# Substitutions in a minibinder against a bacterial AAA family ATPase

The target is an AAA family ATPase from Lactobacillus delbrueckii.

Target sequence: MARALLNTPKILFLDEPTTGLDPQTRQHIWETIQRLQKEQGMTIFLTTHYMAEASAADYVLILDHGKIVAEGSPISLKELYSYDRLKPYPKKEQNLDNILSSLSLNWNKVADHYEVELRNTMDAIDIVEGIRDQLQSFEVLHGTMDDVFLNITGRRLRE

Starting binder sequence: MSEEEARENIRAPLERILRRQRRRGHGEIGIPVIFFGNVSEERRRQLIRIIREVLEELQREMEAQ

Predicted structure:
């Protein structure tokens, strides 16, 4: 009985442990936290406003007004509450509205480019191939924990 | 770690976070991001249940003040 209790991993709770630090110091502390988790077998609970830290978690709770409003791995939360994006930048005078409207995907036009919601970044390949001659450039982006947080709470994380 | 020990480790930090959120008046949402190290799924569920219970207790106490 007592021997089993001595082997139980400790819980470490860190409240925004990297807030206000420069990027190099923040990375160093983050690496130290991860090392403690792995080497000591600790369970680490931390709060953060930095998306890289949230994305690296094993499991995430999202609190809003003192309640858990969503939970899961970063991957599962991004699947439920965000989407990947294709951002085509058309050549001068090119209009992609008709082509994009023929797709079964949500899209919108923003200033000098379009945004197309994707289920998977691989979906972008066929789209880009079909409009290649009309593009100046394009971006393909994964959904983020910022997207998740905004979708669930209606607010952005502090940057 | 017993359930009672886990509660003790969890309660004080959560209370500090919630009271800070309340004092800020809030356009800013405090978001605990929780890492679970090498714990079983069963233990993770237990810890999350404890967190939920502690949050509910703290909310009731803070509303009574």
């Amino acid at each position: 009985m007592a021997r089993a209790l001595l082997n139980t991993p400790k819980i470490l709770f860190l409240d925004e442990p990297t807030t206000g630090l420069d990027p190099q110091t923040r990375q160093h502390i983050w690496e130290t936290i991860q090392r403690l988790q792995k080497e000591q077998g600790m369970t680490i609970f931390l709060t953060t406003h930095y998306m890289a830290e949230a994305s690296a978690a094993d499991y995430v709770l999202i609190l809003d007004h003192g309640k858990i409003v969503a939970e899961g791995s970063p991957i599962s939360l991004k699947e439920l509450y965000s989407y990947d994006r294709l951002k085509p930048y058309p050549k001068k005078e090119q209009n992609l509205d008709n082509i994009l409207s023929s797709l079964s995907l949500n899209w919108n036009k923003v200033a000098d480019h379009y945004e197309v919601e994707l289920r998977n970044t691989m979906d972008a390949i066929d789209i880009v191939e079909g409009i290649r001659d009309q593009l100046q450039s394009f971006e393909v982006l994964h959904g983020t924990m910022d997207d998740v947080f905004l979708n669930i709470t209606g607010r952005r994380l502090r940057e | 770690m017993s359930e009672e020990e886990a509660r003790e480790n969890i309660r004080a930090p959560l209370e500090r976070i919630l009271r800070r959120q309340r004092r800020r008046g809030h356009g800013e949402i405090g978001i605990p991001v929780i890492f679970f190290g090498n714990v079983s799924e069963e233990r993770r569920r237990q810890l999350i249940r404890i967190i939920r219970e502690v949050l509910e207790e703290l909310q009731r106490e803070m509303e009574a003040q």

All structures and effects described here are computed rather than measured, and real binding may differ.

1. The binder substitutions Ile10Val and Arg44Tyr together decrease predicted affinity sharply. In the starting design, Ile10 of the first helix only grazes target Phe45, while Arg44 of the second helix lies against target Tyr59. The variant has no reliable modelled pose, so neither its contacts nor the part each change plays can be read. The starting design remains the running best.

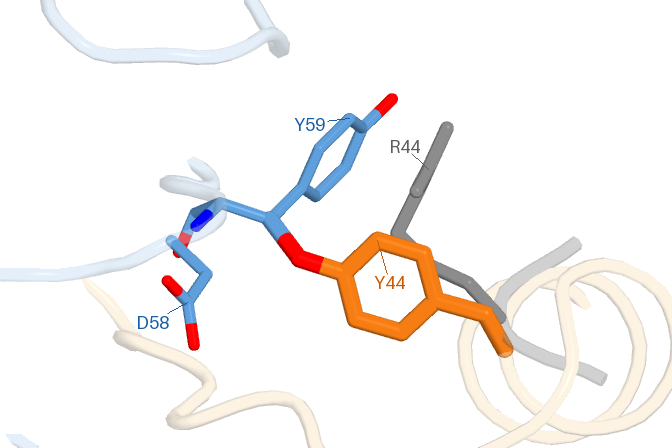
Arg44Tyr beside target Asp58 and Tyr59, with the old side chain in gray, the new one in orange and target residues in blue, as in all the close-ups. The close-ups each come from a single predicted structure, whose polar contacts are dashed; a bond that most other predictions lack is treated as absent in the text.

2. Phe36Leu is predicted to be neutral. This binder residue, in the loop just after the strand, leaves target Tyr59 to pack against target Trp30, Ile44 and Ala57, and its backbone hydrogen-bonds to target Gln37 and Ile44. The strand gains backbone pairing, but binder Ile31 loses target Phe149 and binder Glu28 loses its salt bridge to target Arg158. Gains and losses seem to cancel, and Phe36 stays.

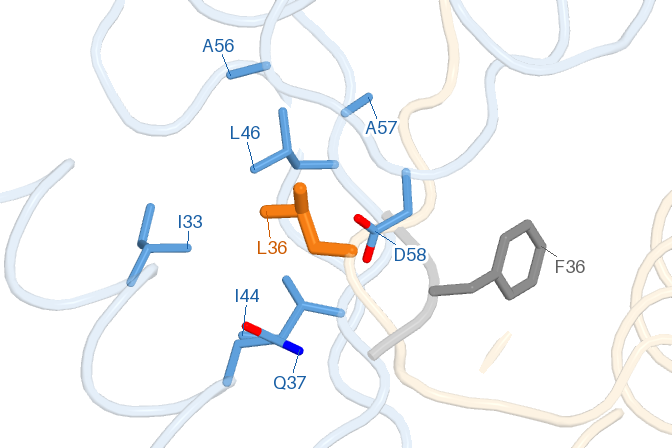
Phe36Leu with target residues including Gln37, Ile44 and Ala57.

3. With Ile31Phe and Phe36Asn, computed binding goes down. Residue 31, in the binder's strand, exchanges target Phe149 and Leu157 for Phe13, Thr47, Leu61 and Leu63. The polar Asn36 reaches target Gly41 instead of Tyr59, and binder Ile34 comes away from target Phe45. The larger ring at 31 may displace the strand, but the effects of the two substitutions cannot be separated. Neither is kept.

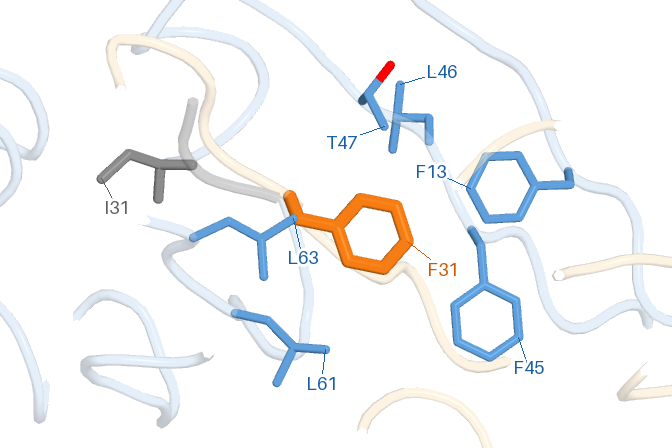
Ile31Phe near target Phe13, Thr47, Leu61 and Leu63, with the old binder laid onto the new pose.

4. Ile48Val leaves predicted affinity about the same. Valine, on the binder's second helix, still packs against target Tyr59 and also touches target Leu61. A slightly smaller branched hydrocarbon appears to cover this surface equally well. The running best is unchanged.

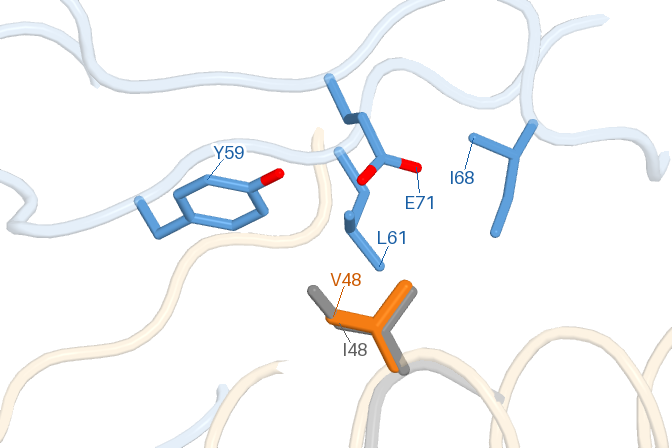
Ile48Val beside target Tyr59 and Leu61.

5. Phe35Tyr with Arg52Gln is expected neither to help nor to hurt. Phe35, in the binder's strand, sits among target Trp30, Leu46, Ala56 and Ala57, whereas tyrosine moves to target Tyr59 and pairs with its backbone. On the second helix, Gln52 keeps target Ile68 but cannot form arginine's salt bridge to target Glu71. A new salt bridge between binder Arg16 and target Asp15 may offset some of the losses. The pair is not carried forward.

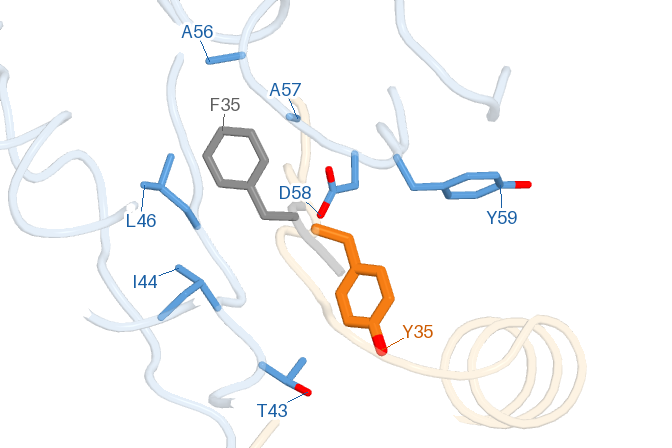
Phe35Tyr with target residues including Leu46, Ala56, Ala57 and Tyr59.

6. Leu47Lys increases predicted affinity. Both side chains, on the binder's second helix, make only marginal contact with target Ile11 and Thr43. Elsewhere, binder Phe36 gains target Thr43 and binder Glu28 loses its salt bridge to target Arg158. These contacts do not clearly explain the gain, although a charged side chain may suit a position at the rim of the interface. This design becomes the running best.

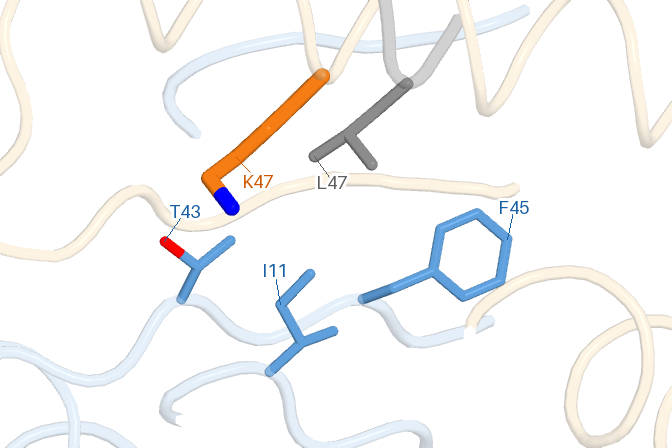
Leu47Lys near target Ile11, Thr43 and Phe45.

7. Phe36Tyr is predicted to be strongly deleterious. In the running best, binder Phe36 packs against target Thr43 and Asp58, with backbone hydrogen bonds to target Gln37 and Asp58. Tyrosine retains only the bond to Asp58, and binder Val33 loses target Ala54 and Val60. Since leucine was tolerated earlier, the added length or polarity of the hydroxyl may be what fits poorly. Phe36 is retained.

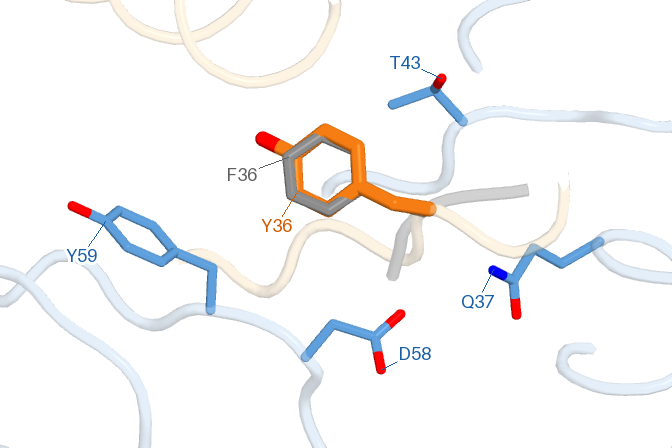
Phe36Tyr among target Gln37, Thr43, Asp58 and Tyr59.

8. Computed binding goes down steeply with Ile17Ala and Gly37Trp, and no dependable pose emerges. Ile17, on the binder's first helix, had rested on target Phe13 and Asp15, while the backbone of loop residue Gly37 had hydrogen-bonded to target Met42 and Thr43. Alanine removes hydrophobic surface, and tryptophan adds bulk where the backbones meet. Either could be responsible, and both are discarded.

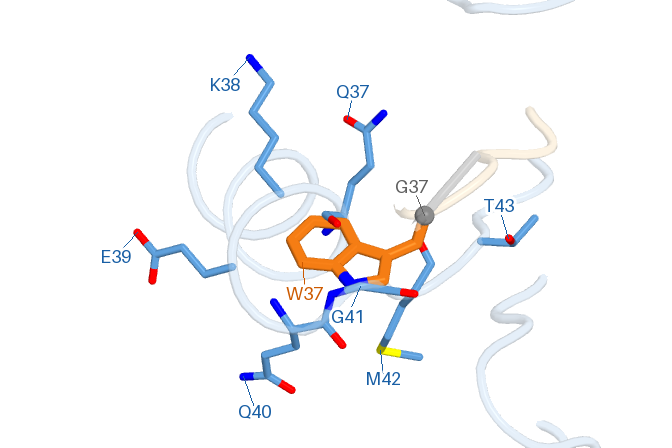
Gly37Trp near target Gly41, Met42 and Thr43, with the variant laid onto the earlier design's pose.

9. Val33Ala is predicted to be beneficial. This binder strand residue gives up its packing against target Leu46, Ala54, Ala57 and Val60 but keeps its backbone hydrogen bond to Leu46. Nearby, binder Ile29 gains target Leu63 and binder Ile31 gains target Met51. A smaller side chain may let the strand settle more comfortably, even though it touches less itself. Ala33 joins Lys47 in the running best.

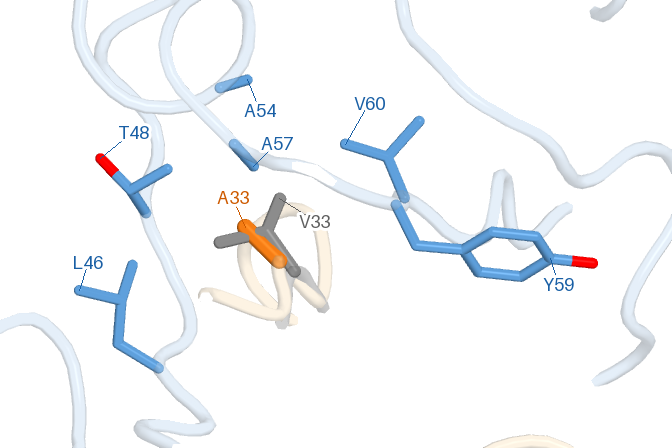
Val33Ala facing target Leu46, Ala54, Ala57 and Val60.

10. Ala6Ile is expected to hurt. Neither residue, early in the binder's first helix, has a stable contact with the target. Farther away, binder Arg24 loses its salt bridge to target Asp15, binder Glu28 leaves target Leu157, and binder Ile31 leaves target Met51. The effect is presumably indirect, perhaps because isoleucine favors a helix less than alanine does. Ala6 stays.

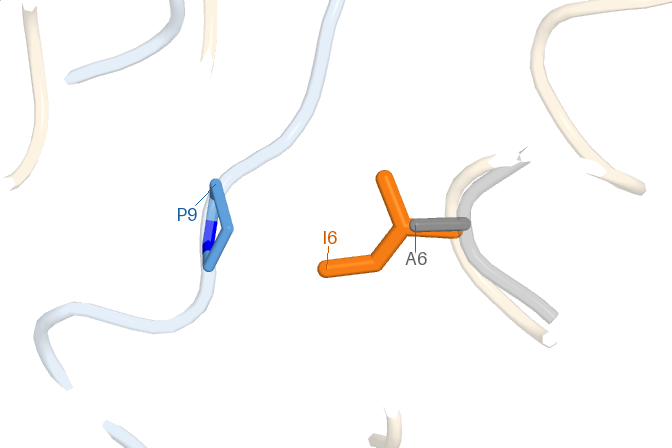
Ala6Ile near target Pro9.

11. Phe35Asp and Gln59Glu cause a large decrease in predicted affinity, leaving the pose undetermined. Binder Phe35 had packed against target Trp30, Gln37, Leu46, Ala56 and Ala57, and Gln59, late in the second helix, had touched target Gly66. Placing a carboxylate in the largely nonpolar site of the ring is a plausible cause, but Glu59 may also contribute. The running best stands.

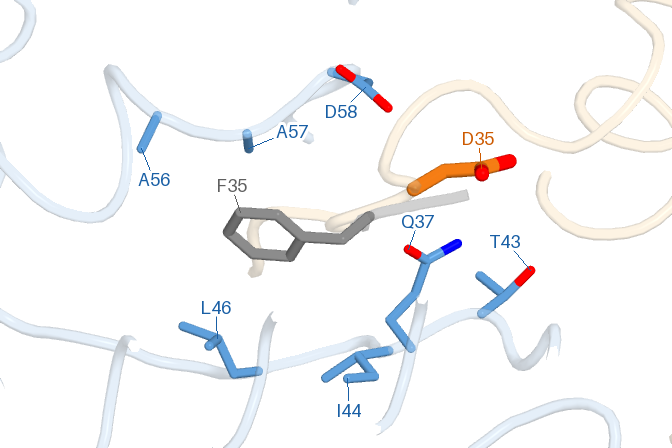
Phe35Asp with target residues including Gln37, Leu46, Ala56 and Ala57.

12. Combining Glu56Phe with Gln59Glu makes computed binding go down. On the binder's second helix, Phe56 fails to keep glutamate's contact with target Ile68, while Glu59 touches target Lys67 as well as Gly66. Binder Gln21 loses its hydrogen bonds to target Asp15 and Thr47, and binder Arg24 its salt bridge to Asp15. These distant losses may matter, but cannot be assigned to either substitution. Neither is adopted.

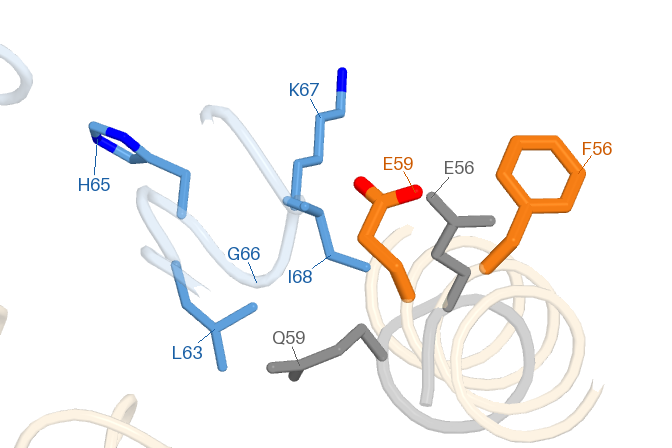
Glu56Phe and Gln59Glu near target Gly66, Lys67 and Ile68.

13. The reversion Lys47Leu decreases predicted affinity. In the running best, binder Lys47 packs against target Thr43 and hydrogen-bonds to it, whereas leucine touches target Ile11. The pose shifts: binder Pro13 leaves target Phe13, and binder Ile10 replaces Leu14 against target Phe45. Together with design 6, this supports lysine over leucine here, though its hydrogen bond was absent in that design and is unlikely to be the whole reason. Lys47 stays.

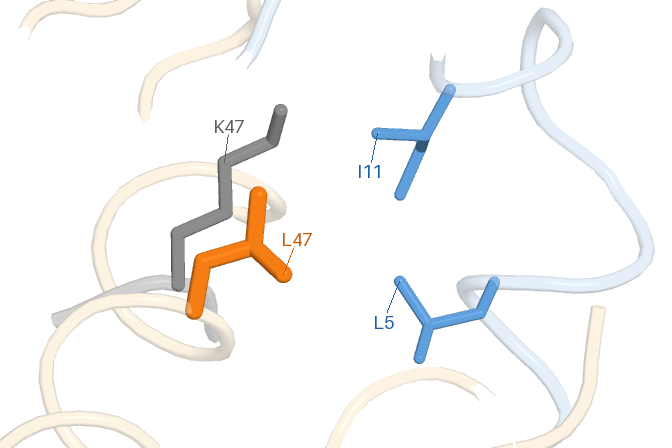
Lys47Leu near target Leu5 and Ile11, with the old binder laid onto the new pose.

14. Ile48Val, now in the presence of Ala33 and Lys47, is predicted to be neutral. Both binder side chains pack against target Tyr59. As in design 4, the extra carbon of isoleucine seems to add little. The running best keeps Ile48.

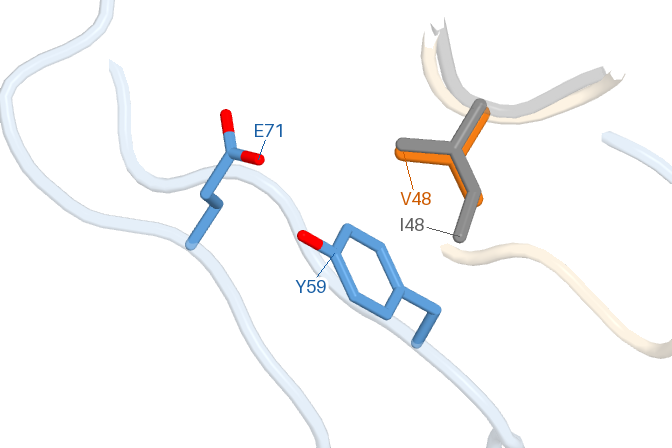
Ile48Val beside target Tyr59 and Glu71.

15. Ile34Asn is expected to hurt greatly. Ile34, in the binder's strand, packs against target Phe45 and Tyr59 and pairs with the backbone of target Asp58 and Tyr59. Asparagine instead meets target Leu46 and Ala57, and the pose shifts, breaking the polar links of binder Gln21 and Arg24 to target Asp15. A small amide is probably a poor partner for the aromatic rings, allowing the strand to slip out of register. Ile34 is retained.

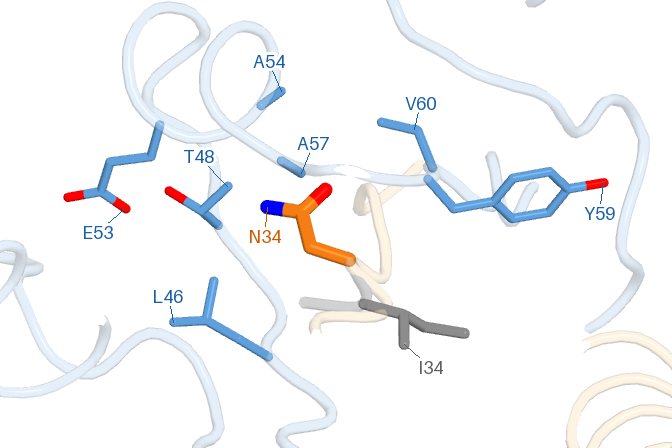
Ile34Asn with target residues including Leu46, Ala57 and Tyr59.

16. Computed binding is essentially unchanged by Ile31Val. This binder strand residue keeps its backbone hydrogen bond to target Thr48 and its packing against target Met51, Phe149 and Leu157, but no longer reaches target Val60 and Ile62. Those contacts therefore appear dispensable. The running best does not change.

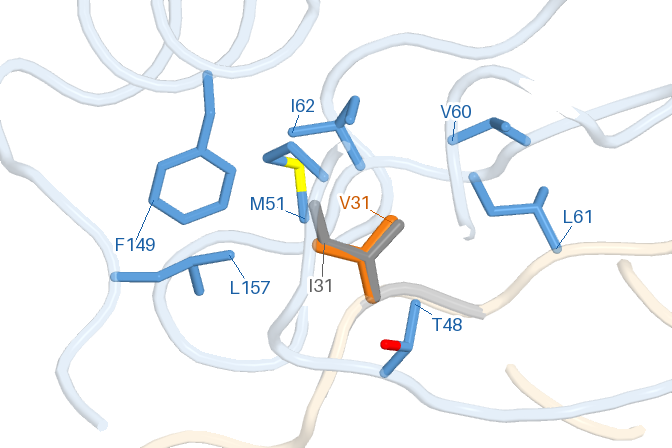
Ile31Val among target Thr48, Met51, Val60, Ile62, Phe149 and Leu157.

17. Ala33Ile is predicted to be deleterious. The binder's strand keeps its backbone bond to target Leu46, and isoleucine adds packing against target Leu46, Thr48, Glu53, Ala54, Ala57 and Val60. However, binder Gln21 and Arg24 lose their links to target Asp15. Alanine has now outperformed both valine and isoleucine, which suggests that a branched side chain crowds this site: more contact need not mean a better fit. Ala33 stays.

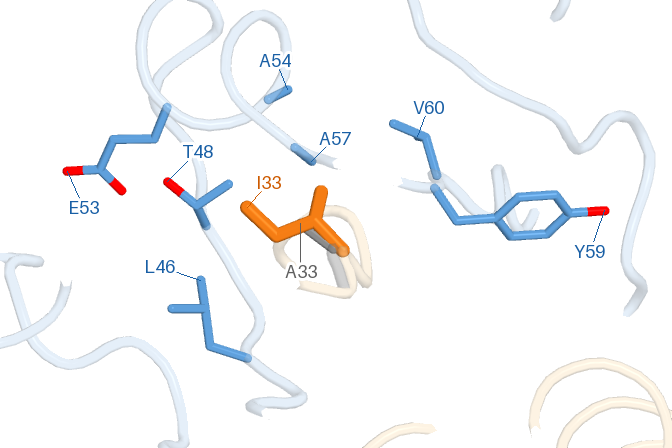
Ala33Ile facing target Leu46, Thr48, Glu53, Ala54, Ala57 and Val60.

18. With Leu14Val and Ile31Val, predicted affinity increases. Val14, on the binder's first helix, packs against target Phe13 and Phe45 as leucine did. Val31 keeps target Thr48, Met51 and Phe149 but loses Val60, Ile62 and Leu157, while binder Leu55 gains target Leu61. Because Ile31Val alone was neutral in design 16, the gain points to Leu14Val, alone or in combination with it. The shorter side chain may let the helices seat better. Both substitutions are kept.

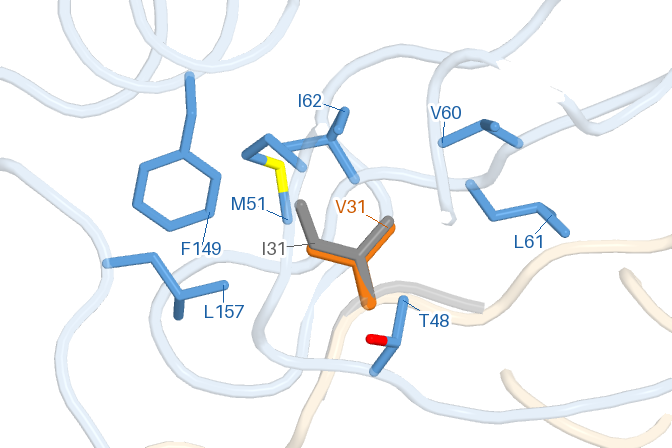
Ile31Val with target residues including Thr48, Met51 and Phe149.

Design 18 is the best overall. It carries Leu14Val, Ile31Val, Val33Ala and Leu47Lys, its interface is modelled with confidence, and its predicted binding is far better than that of the starting design.

Final binder sequence: MSEEEARENIRAPVERILRRQRRRGHGEIGVPAIFFGNVSEERRRQKIRIIREVLEELQREMEAQ

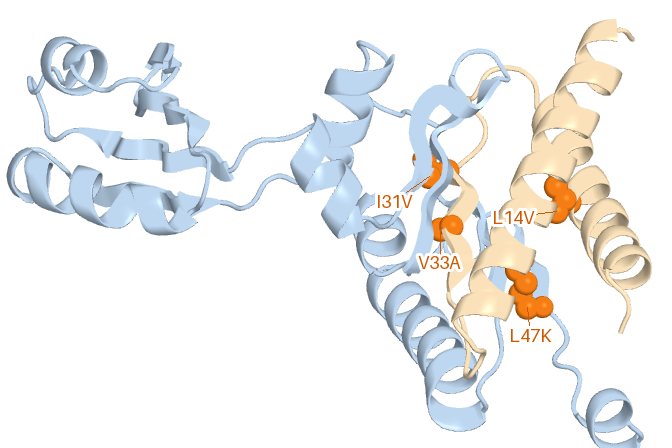
The final complex, with the target in pale blue, the binder in pale orange and the side chains that differ from the start as orange spheres.

For this target, the predictions favor a binder strand, residues 31 to 35, whose backbone pairs with target Ile44, Leu46 and Thr48 on one side and Asp58, Tyr59 and Leu61 on the other. Along it they favor valine or isoleucine at 31 against target Met51 and Phe149, a small alanine at 33, and a hydrophobic residue at 34 against target Tyr59. Phenylalanine suits 35, near target Trp30 and Leu46, and also 36, where leucine was tolerated in the starting design.

In the best model, the binder's helices cover the neighboring nonpolar surface. Ile10, Pro13, Val14 and Ile17 lie over target Phe13, while Ile48, Ile51 and Leu55 meet target Tyr59, Phe45 and Leu61, respectively. Valine serves equally well at 48, and lysine is favored over leucine at 47. Binder Arg20, Gln21 and Arg24 supply polar partners for target Asp15, and several designs with lower predicted affinity lose some of these links.

The predictions argue against branched bulk at binder position 33, asparagine at 34, tyrosine at 36 and isoleucine at 6. Aspartate at 35, tryptophan at 37, tyrosine at 44 and alanine at 17 also warrant caution, although each was tested only alongside another substitution.